# Designing a Minibinder Against a Winged Helix-Turn-Helix Regulator

The target is a winged helix-turn-helix transcriptional regulator from Pseudomonadota.

Target sequence: MRKRKIIGCVDEHGELHQGIPVFCRTKIHSPYGENWMQINQHFLEEFAARRDVGLEVYRVFMYLNARLDFHNIIRVPQVEIAKALGMRAPNVSRAVKKLVDLGILIPGPVASAWRLNPQAGWKGKVVDLREAQRQRLEIVK

Starting binder, the first incumbent: EEEYLSEKERKFLKAAFKFLSSNGFKNLSKEELKEFFEFQAKIYKLSDKQVEKFYAIFYPLLQ

Predicted starting complex, target first:
């Protein structure tokens, strides 16, 4: 029988944080800032079922989630996306536009950045998630 | 120009997304992810070409 993984820890404020704390056991500035993010399973099921989303959009989506920064910020330039995925620049631009049109990417704090819609996923403090979701930013169905 | 997924491929994508979200993005070794794709490809009867599409989608997690 496989042992259950430790999926969280309690910080000095008594807040439960999800993740694998085993290798971050003493000083964790952010329990979710070390290659971890939370993703909404309901969103993923709907996104996978869309008939208007092509292969390249899914590729870009996964890359951006792999590069998601704390506070749901995405700072990845399109030229870097194109290089990492072996995609031509116009196809990257079209894929990013699709994600924006769907509401999966929303405007970031500056013109050169995006933010992942909190309804799709989260990388940040757990206490901040509720406030981010109060914005009621809907992903297009 | 843009390649869309078939219904069978979308069912596989849905299963793959569910597997990732249930196990965390970084909890899986590259070998475990590869084994998952090979096992699921047999269930959904995907060709090698179709499986390559899904490796392309999940490539960032294999790094």

The structures, and every change in binding reported here, are a computational model's predictions, not laboratory observations.

## Helix 1 and helix 3

The first candidate is R10->Q + P60->N, with one replacement on the binder's helix 1 and one on helix 3. The interaction between the target and this variant is predicted to suffer badly, so the incumbent stays. In the incumbent, R10 lies against the target's A49 and R51, and P60 against its Y63. The model finds no dependable placement for the variant, so its new contacts can't be read. One plausible factor is that glutamine is shorter than arginine and covers less of that surface.

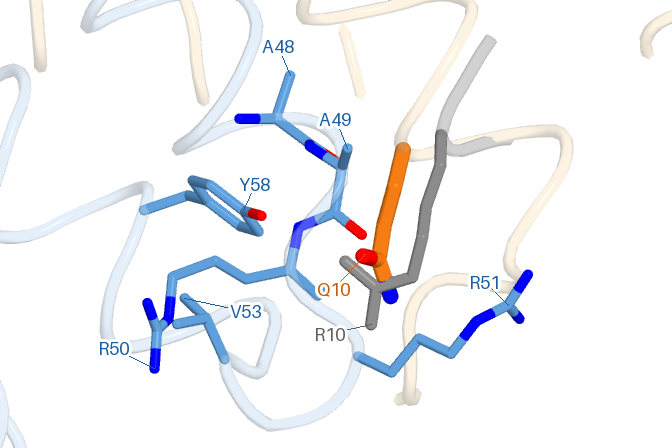
R10->Q laid onto the earlier design's pose, with the old side chain gray, the new one orange and the target's A49, R51 and Y58 among the residues in blue. These views use one predicted model apiece and draw its polar contacts as dashes; the discussion ignores those that don't recur across predictions.

Next comes F17->M + Y59->K, again on helices 1 and 3. In this variant, the bond with the target is predicted to be about as strong as in the incumbent, which is kept. F17 sits among the target's L44, A48, Y58 and M62, and M17 touches the same four, probably because both side chains are large and hydrophobic. Y59 only grazes the target's A84, and K59 makes no lasting contact.

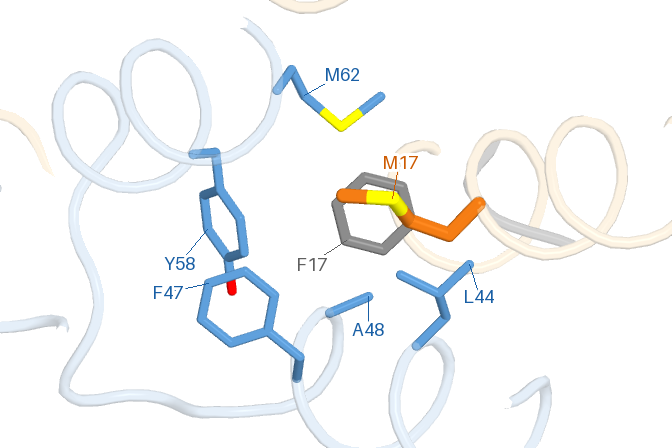
F17->M beside the target's L44, A48, Y58 and M62.

## The N-terminal loop joins in

The candidate Y4->H + A56->D pairs the binder's N-terminal loop with helix 3. It behaves as a severely compromised binder in the model, and the incumbent remains. Y4 covers the target's D52, V53 and G54, while A56 rests on its R59. No trustworthy pose emerges for the variant. Histidine is smaller and more polar than tyrosine, which may suit this patch less, but the two replacements can't be separated.

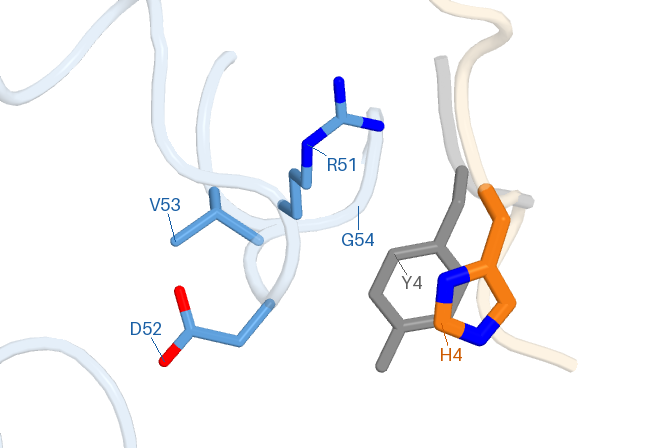
Y4->H near the target's D52, V53 and G54.

R10->Q + S21->T + I57->L makes two replacements on helix 1 and one on helix 3. The interaction between the target and this variant is predicted to suffer heavily, and nothing is carried forward. S21 hydrogen-bonds to the target's Q41, and I57 packs against L55, Y58 and M62. All three replacements are modest in size, the pose is again unreliable, and the known contacts don't explain so large a loss.

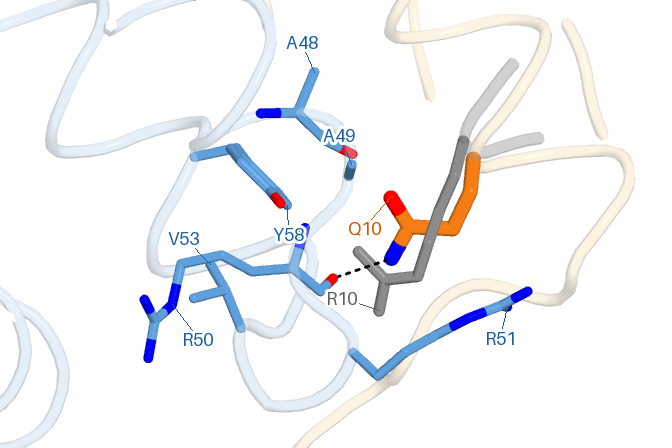
R10->Q, with the target's A49, R51 and Y58 among the residues shown.

F58->Y + Y59->L changes two neighbors on helix 3. In this variant, the bond with the target is predicted to be much weaker than in the incumbent, which stays. F58 rests on the target's M62, and Y59 barely reaches A84. The model gives no firm pose. Tyrosine adds a polar hydroxyl to phenylalanine's ring, perhaps a poorer match for greasy M62, though Y59->L may share the blame.

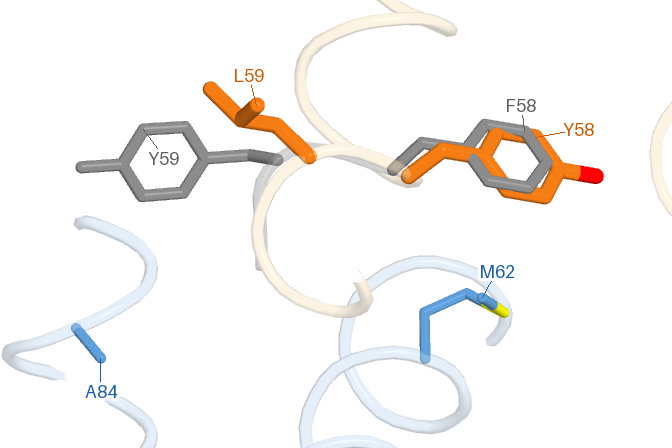
F58->Y and Y59->L laid onto the earlier design's pose, with the target's M62 and A84.

E2->K + P60->V + L61->E spans the N-terminal loop and the end of helix 3. The variant behaves as a strongly compromised binder in the prediction, and the incumbent holds. E2's side chain hydrogen-bonds to the backbone of the target's G54, P60 touches Y63, and L61 lies on M62. With no settled pose, the cause stays open, but a charged glutamate is a likely misfit against hydrophobic M62.

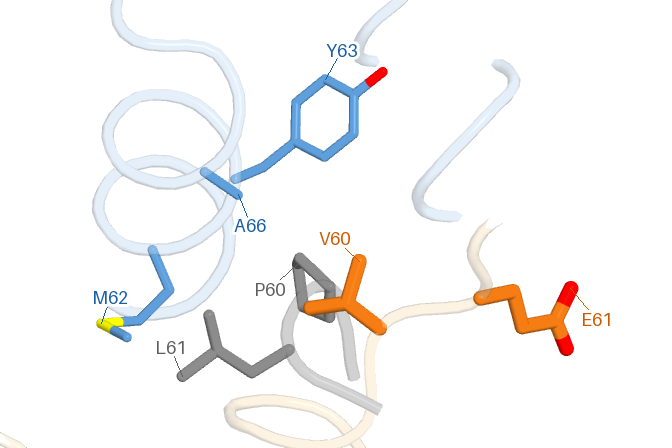
P60->V and L61->E laid onto the earlier design's pose, near the target's M62, Y63 and A66.

## The loop at position 2 and the middle of helix 1

The next candidate is E2->D + F17->M, in the N-terminal loop and on helix 1. The interaction between the target and this variant is predicted to benefit, and it becomes the incumbent. D2 keeps the acidic group and now hydrogen-bonds to the backbone of the target's L55 and E56, despite sitting close to E56's like charge. M17 keeps L44 and M62 but gives up A48 and Y58. The whole pose shifts, and L61 gains the target's A66. The new hydrogen bonds may help, but the gain belongs to the pair.

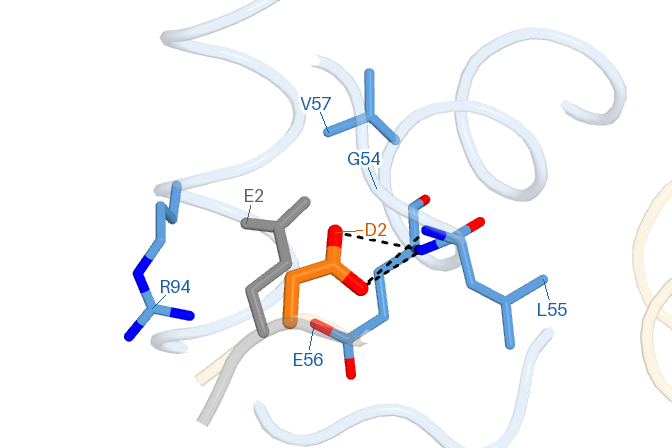
E2->D facing the target's G54, L55 and E56.

K14->L + L61->V follows, on helices 1 and 3. In this variant, the bond with the target is predicted to be far stronger than in the incumbent, and both replacements are carried forward. K14 touched only the target's E45, whereas L14 reaches L44, E45 and A48, a better match for a hydrophobic side chain. K18, one turn along, now forms a salt bridge with E45. V61 holds A66 and adds M62. How much each replacement contributes is unknown.

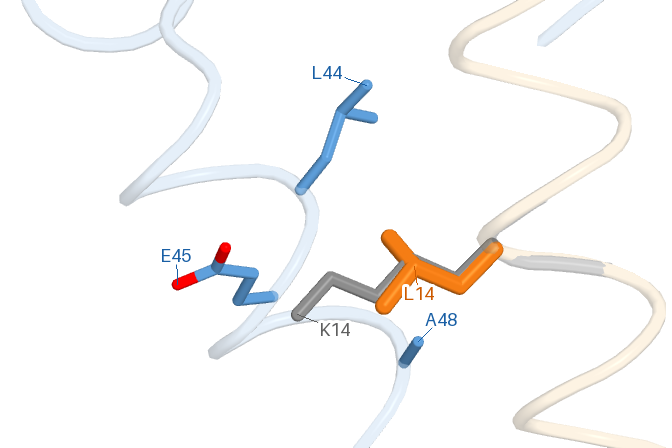
K14->L in the new pose, with the old binder laid over it, beside the target's L44, E45 and A48.

L5->G + P60->R returns to the N-terminal loop and helix 3. It behaves as a badly compromised binder in the model, so the incumbent stays. L5 packs on the target's Y58, and P60 now on L85. No reliable pose appears. Glycine has no side chain with which to cover Y58, a probable part of the problem, though P60->R could matter as much.

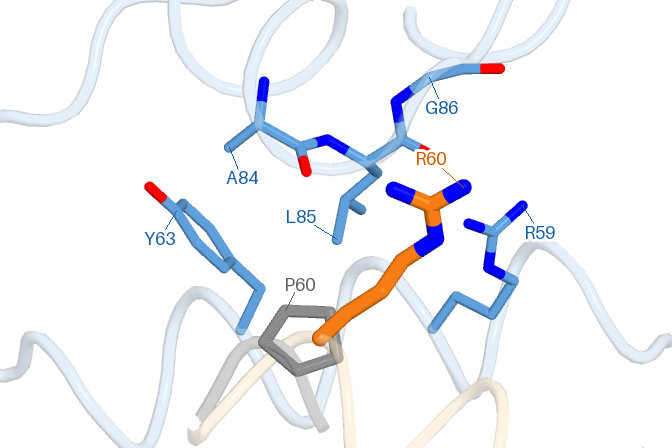
P60->R laid onto the earlier design's pose, near the target's Y63, A84 and L85.

## The end of helix 1, helix 2 and position 56

S22->A + E35->K alters the end of helix 1 and helix 2. The interaction between the target and this variant is predicted to be essentially unaffected, and the incumbent is kept. S22 touches the target's V22, and E35 barely meets K5. Both contacts vanish, apparently at little cost, which suggests that neither carries much of the binding.

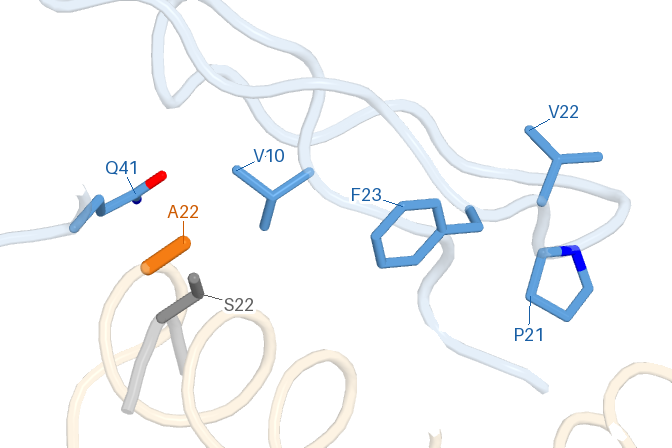
S22->A near the target's V22, F23 and Q41.

S22->A + E35->K + A56->N repeats that pair and adds a replacement on helix 3. In this variant, the bond with the target is predicted to be much weaker than in the incumbent, which remains. Because the pair alone changes little, the loss points to A56->N, at least in this company. A56 packs on the target's R59 and hydrogen-bonds to it through its backbone, and N56 loses both contacts. Neighboring I57 also comes away from Y58 and M62. Asparagine's larger, polar side chain may disturb the fit here.

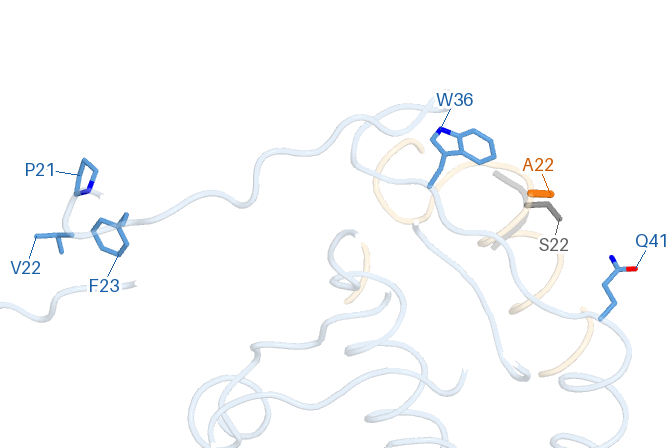
S22->A with the target's V22, W36 and Q41.

D2->V + L14->Y + A56->V touches the loop, helix 1 and helix 3. It behaves as a severely compromised binder in the prediction, and the incumbent holds. V2 only brushes the target's G54, because valine's side chain can't form the hydrogen bonds that D2 made to the backbone of L55 and E56. Y14 loses A48, K18 loses its salt bridge with E45, and V56 keeps R59 without the backbone hydrogen bond. The blame can't be divided among the three.

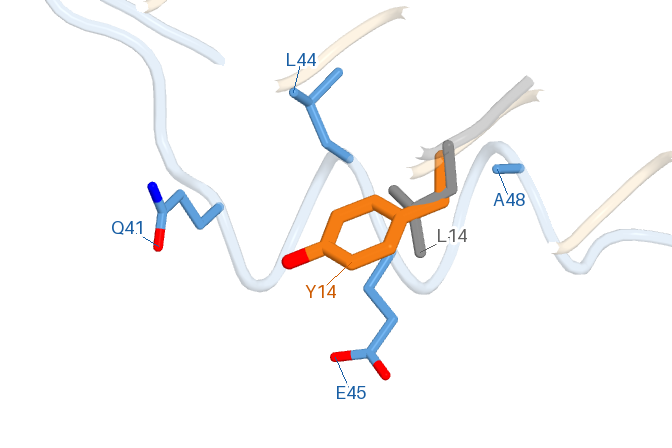
L14->Y beside the target's L44, E45 and A48.

## The hydrophobic patch facing position 21

S21->F + A56->D + I57->A combines helix 1 with two neighbors on helix 3. The interaction between the target and this variant is predicted to benefit, and it becomes the incumbent. S21 touched only the target's I39, but F21 reaches M37, I39, L44, F61, M62 and N65, where a large aromatic side chain plausibly suits the mostly hydrophobic surroundings. D56 barely meets R59. A57 gives up Y58 and M62 but keeps L55 and R59, adding a backbone hydrogen bond to R59. The three replacements arrive together, so F21's share is a guess.

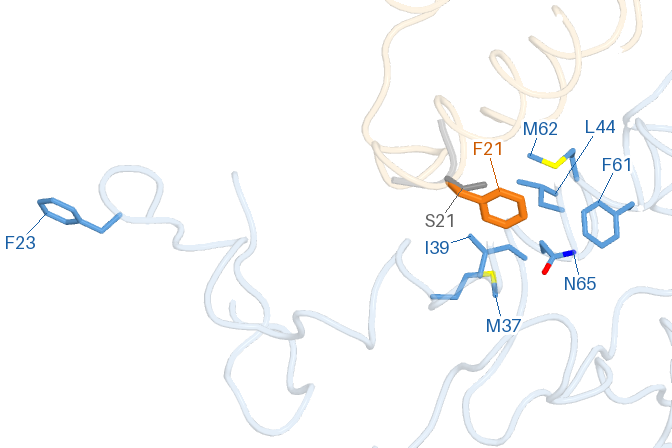
S21->F among the target's M37, I39, L44, F61 and M62.

## Position 10 and the N-terminal loop again

R10->Y + S22->D + N23->S stays on helix 1. In this variant, the bond with the target is predicted to be about as strong as in the incumbent, which is kept. R10 packs on the target's A49 but sits near R51's like charge. Y10 instead touches R51 and Y58 and hydrogen-bonds to the backbone of V53. E7 gains a salt bridge with R51 while L5 loses Y58, so gains and losses may roughly cancel. Positions 22 and 23 only graze W36 beforehand.

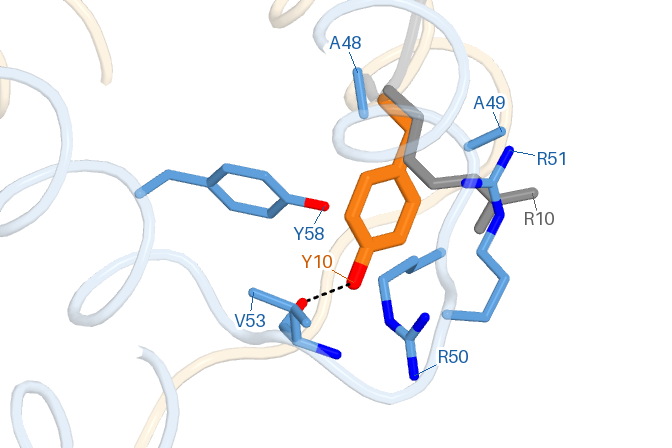
R10->Y near the target's A49, R51, V53 and Y58.

Y4->M + S22->A pairs the N-terminal loop with helix 1. It behaves as a binder equivalent to the incumbent in the model, and the incumbent stays. M4 keeps the target's V53 and G54 but drops D52, and L5 picks up G54. Methionine, also large and largely hydrophobic, seems an adequate stand-in for tyrosine.

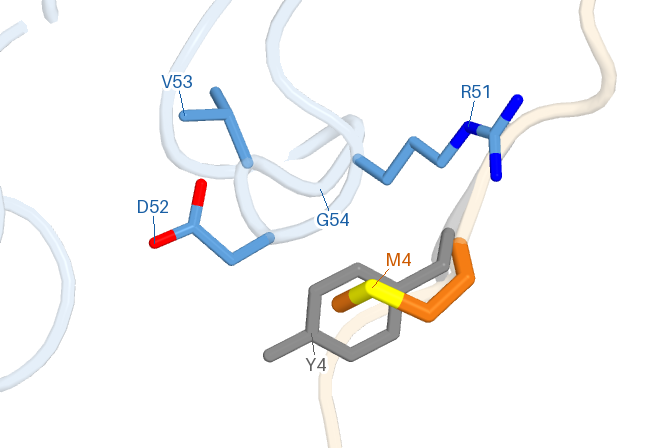
Y4->M in the new pose, with the old binder laid over it, near the target's D52, V53 and G54.

Y4->M + L28->V keeps that loop replacement and adds one in the loop after helix 1. The interaction between the target and this variant is predicted to be unaffected, and the incumbent remains. Here M4 touches D52, V53 and G54, just as Y4 does. Position 28 has no lasting contact before or after, which fits its apparent indifference.

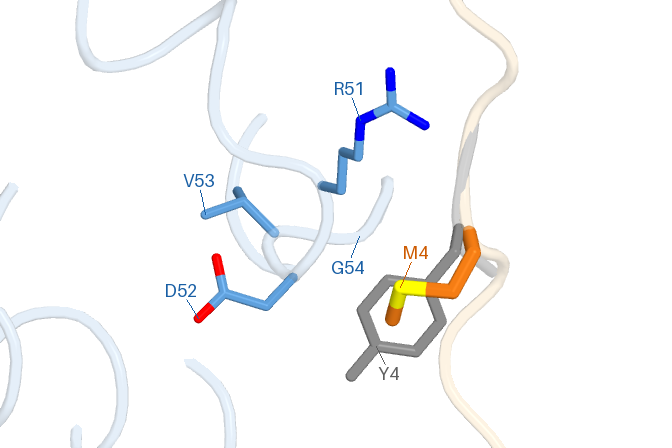
Y4->M in the new pose, with the old binder laid over it, beside the target's R51, D52, V53 and G54.

## The whole interface

The overall best is the S21->F + A56->D + I57->A design, which also carries E2->D, F17->M, K14->L and L61->V. It is predicted to bind far more strongly than the starting binder.

Final binder: EDEYLSEKERKFLLAAMKFLFSNGFKNLSKEELKEFFEFQAKIYKLSDKQVEKFYDAFYPVLQ

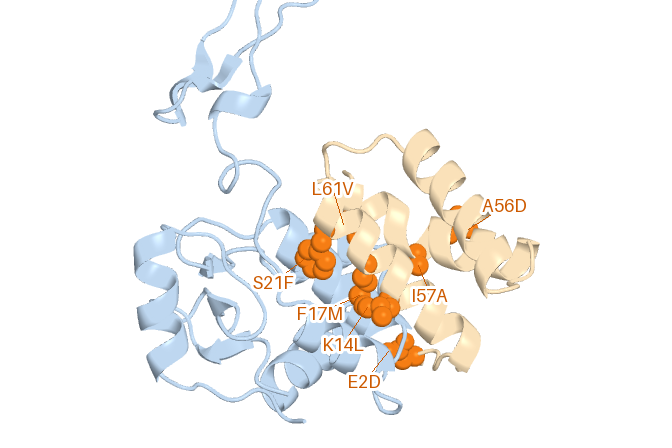
The whole final complex, with the target pale blue, the binder pale orange and the side chains that differ from the start as orange spheres.

## What this target wants from a binder

The predictions favor a helix 1 with a hydrophobic face. Leucine at 14 and phenylalanine at 21 appear in improved designs, while position 17 accepts phenylalanine or methionine, all near the target's L44 and M62. K18 complements this face by pairing with the target's E45. At position 10, arginine and tyrosine both serve, whereas glutamine appears only in failing combinations.

In the N-terminal loop, an acidic side chain at 2 looks best, since lysine and valine both feature in large losses. Position 4 accepts tyrosine or methionine, with histidine doubtful, and leucine at 5 is worth keeping.

On helix 3, the safest choices are phenylalanine at 58, proline at 60, and leucine or valine at 61, avoiding a charge there. Every replacement of P60 comes with a large loss, though never alone. Position 56 depends on its company: asparagine looks harmful, while aspartate appears in both a failing and an improved design. Alanine works at 57 in the best design. Position 22 tolerates change and offers little to gain.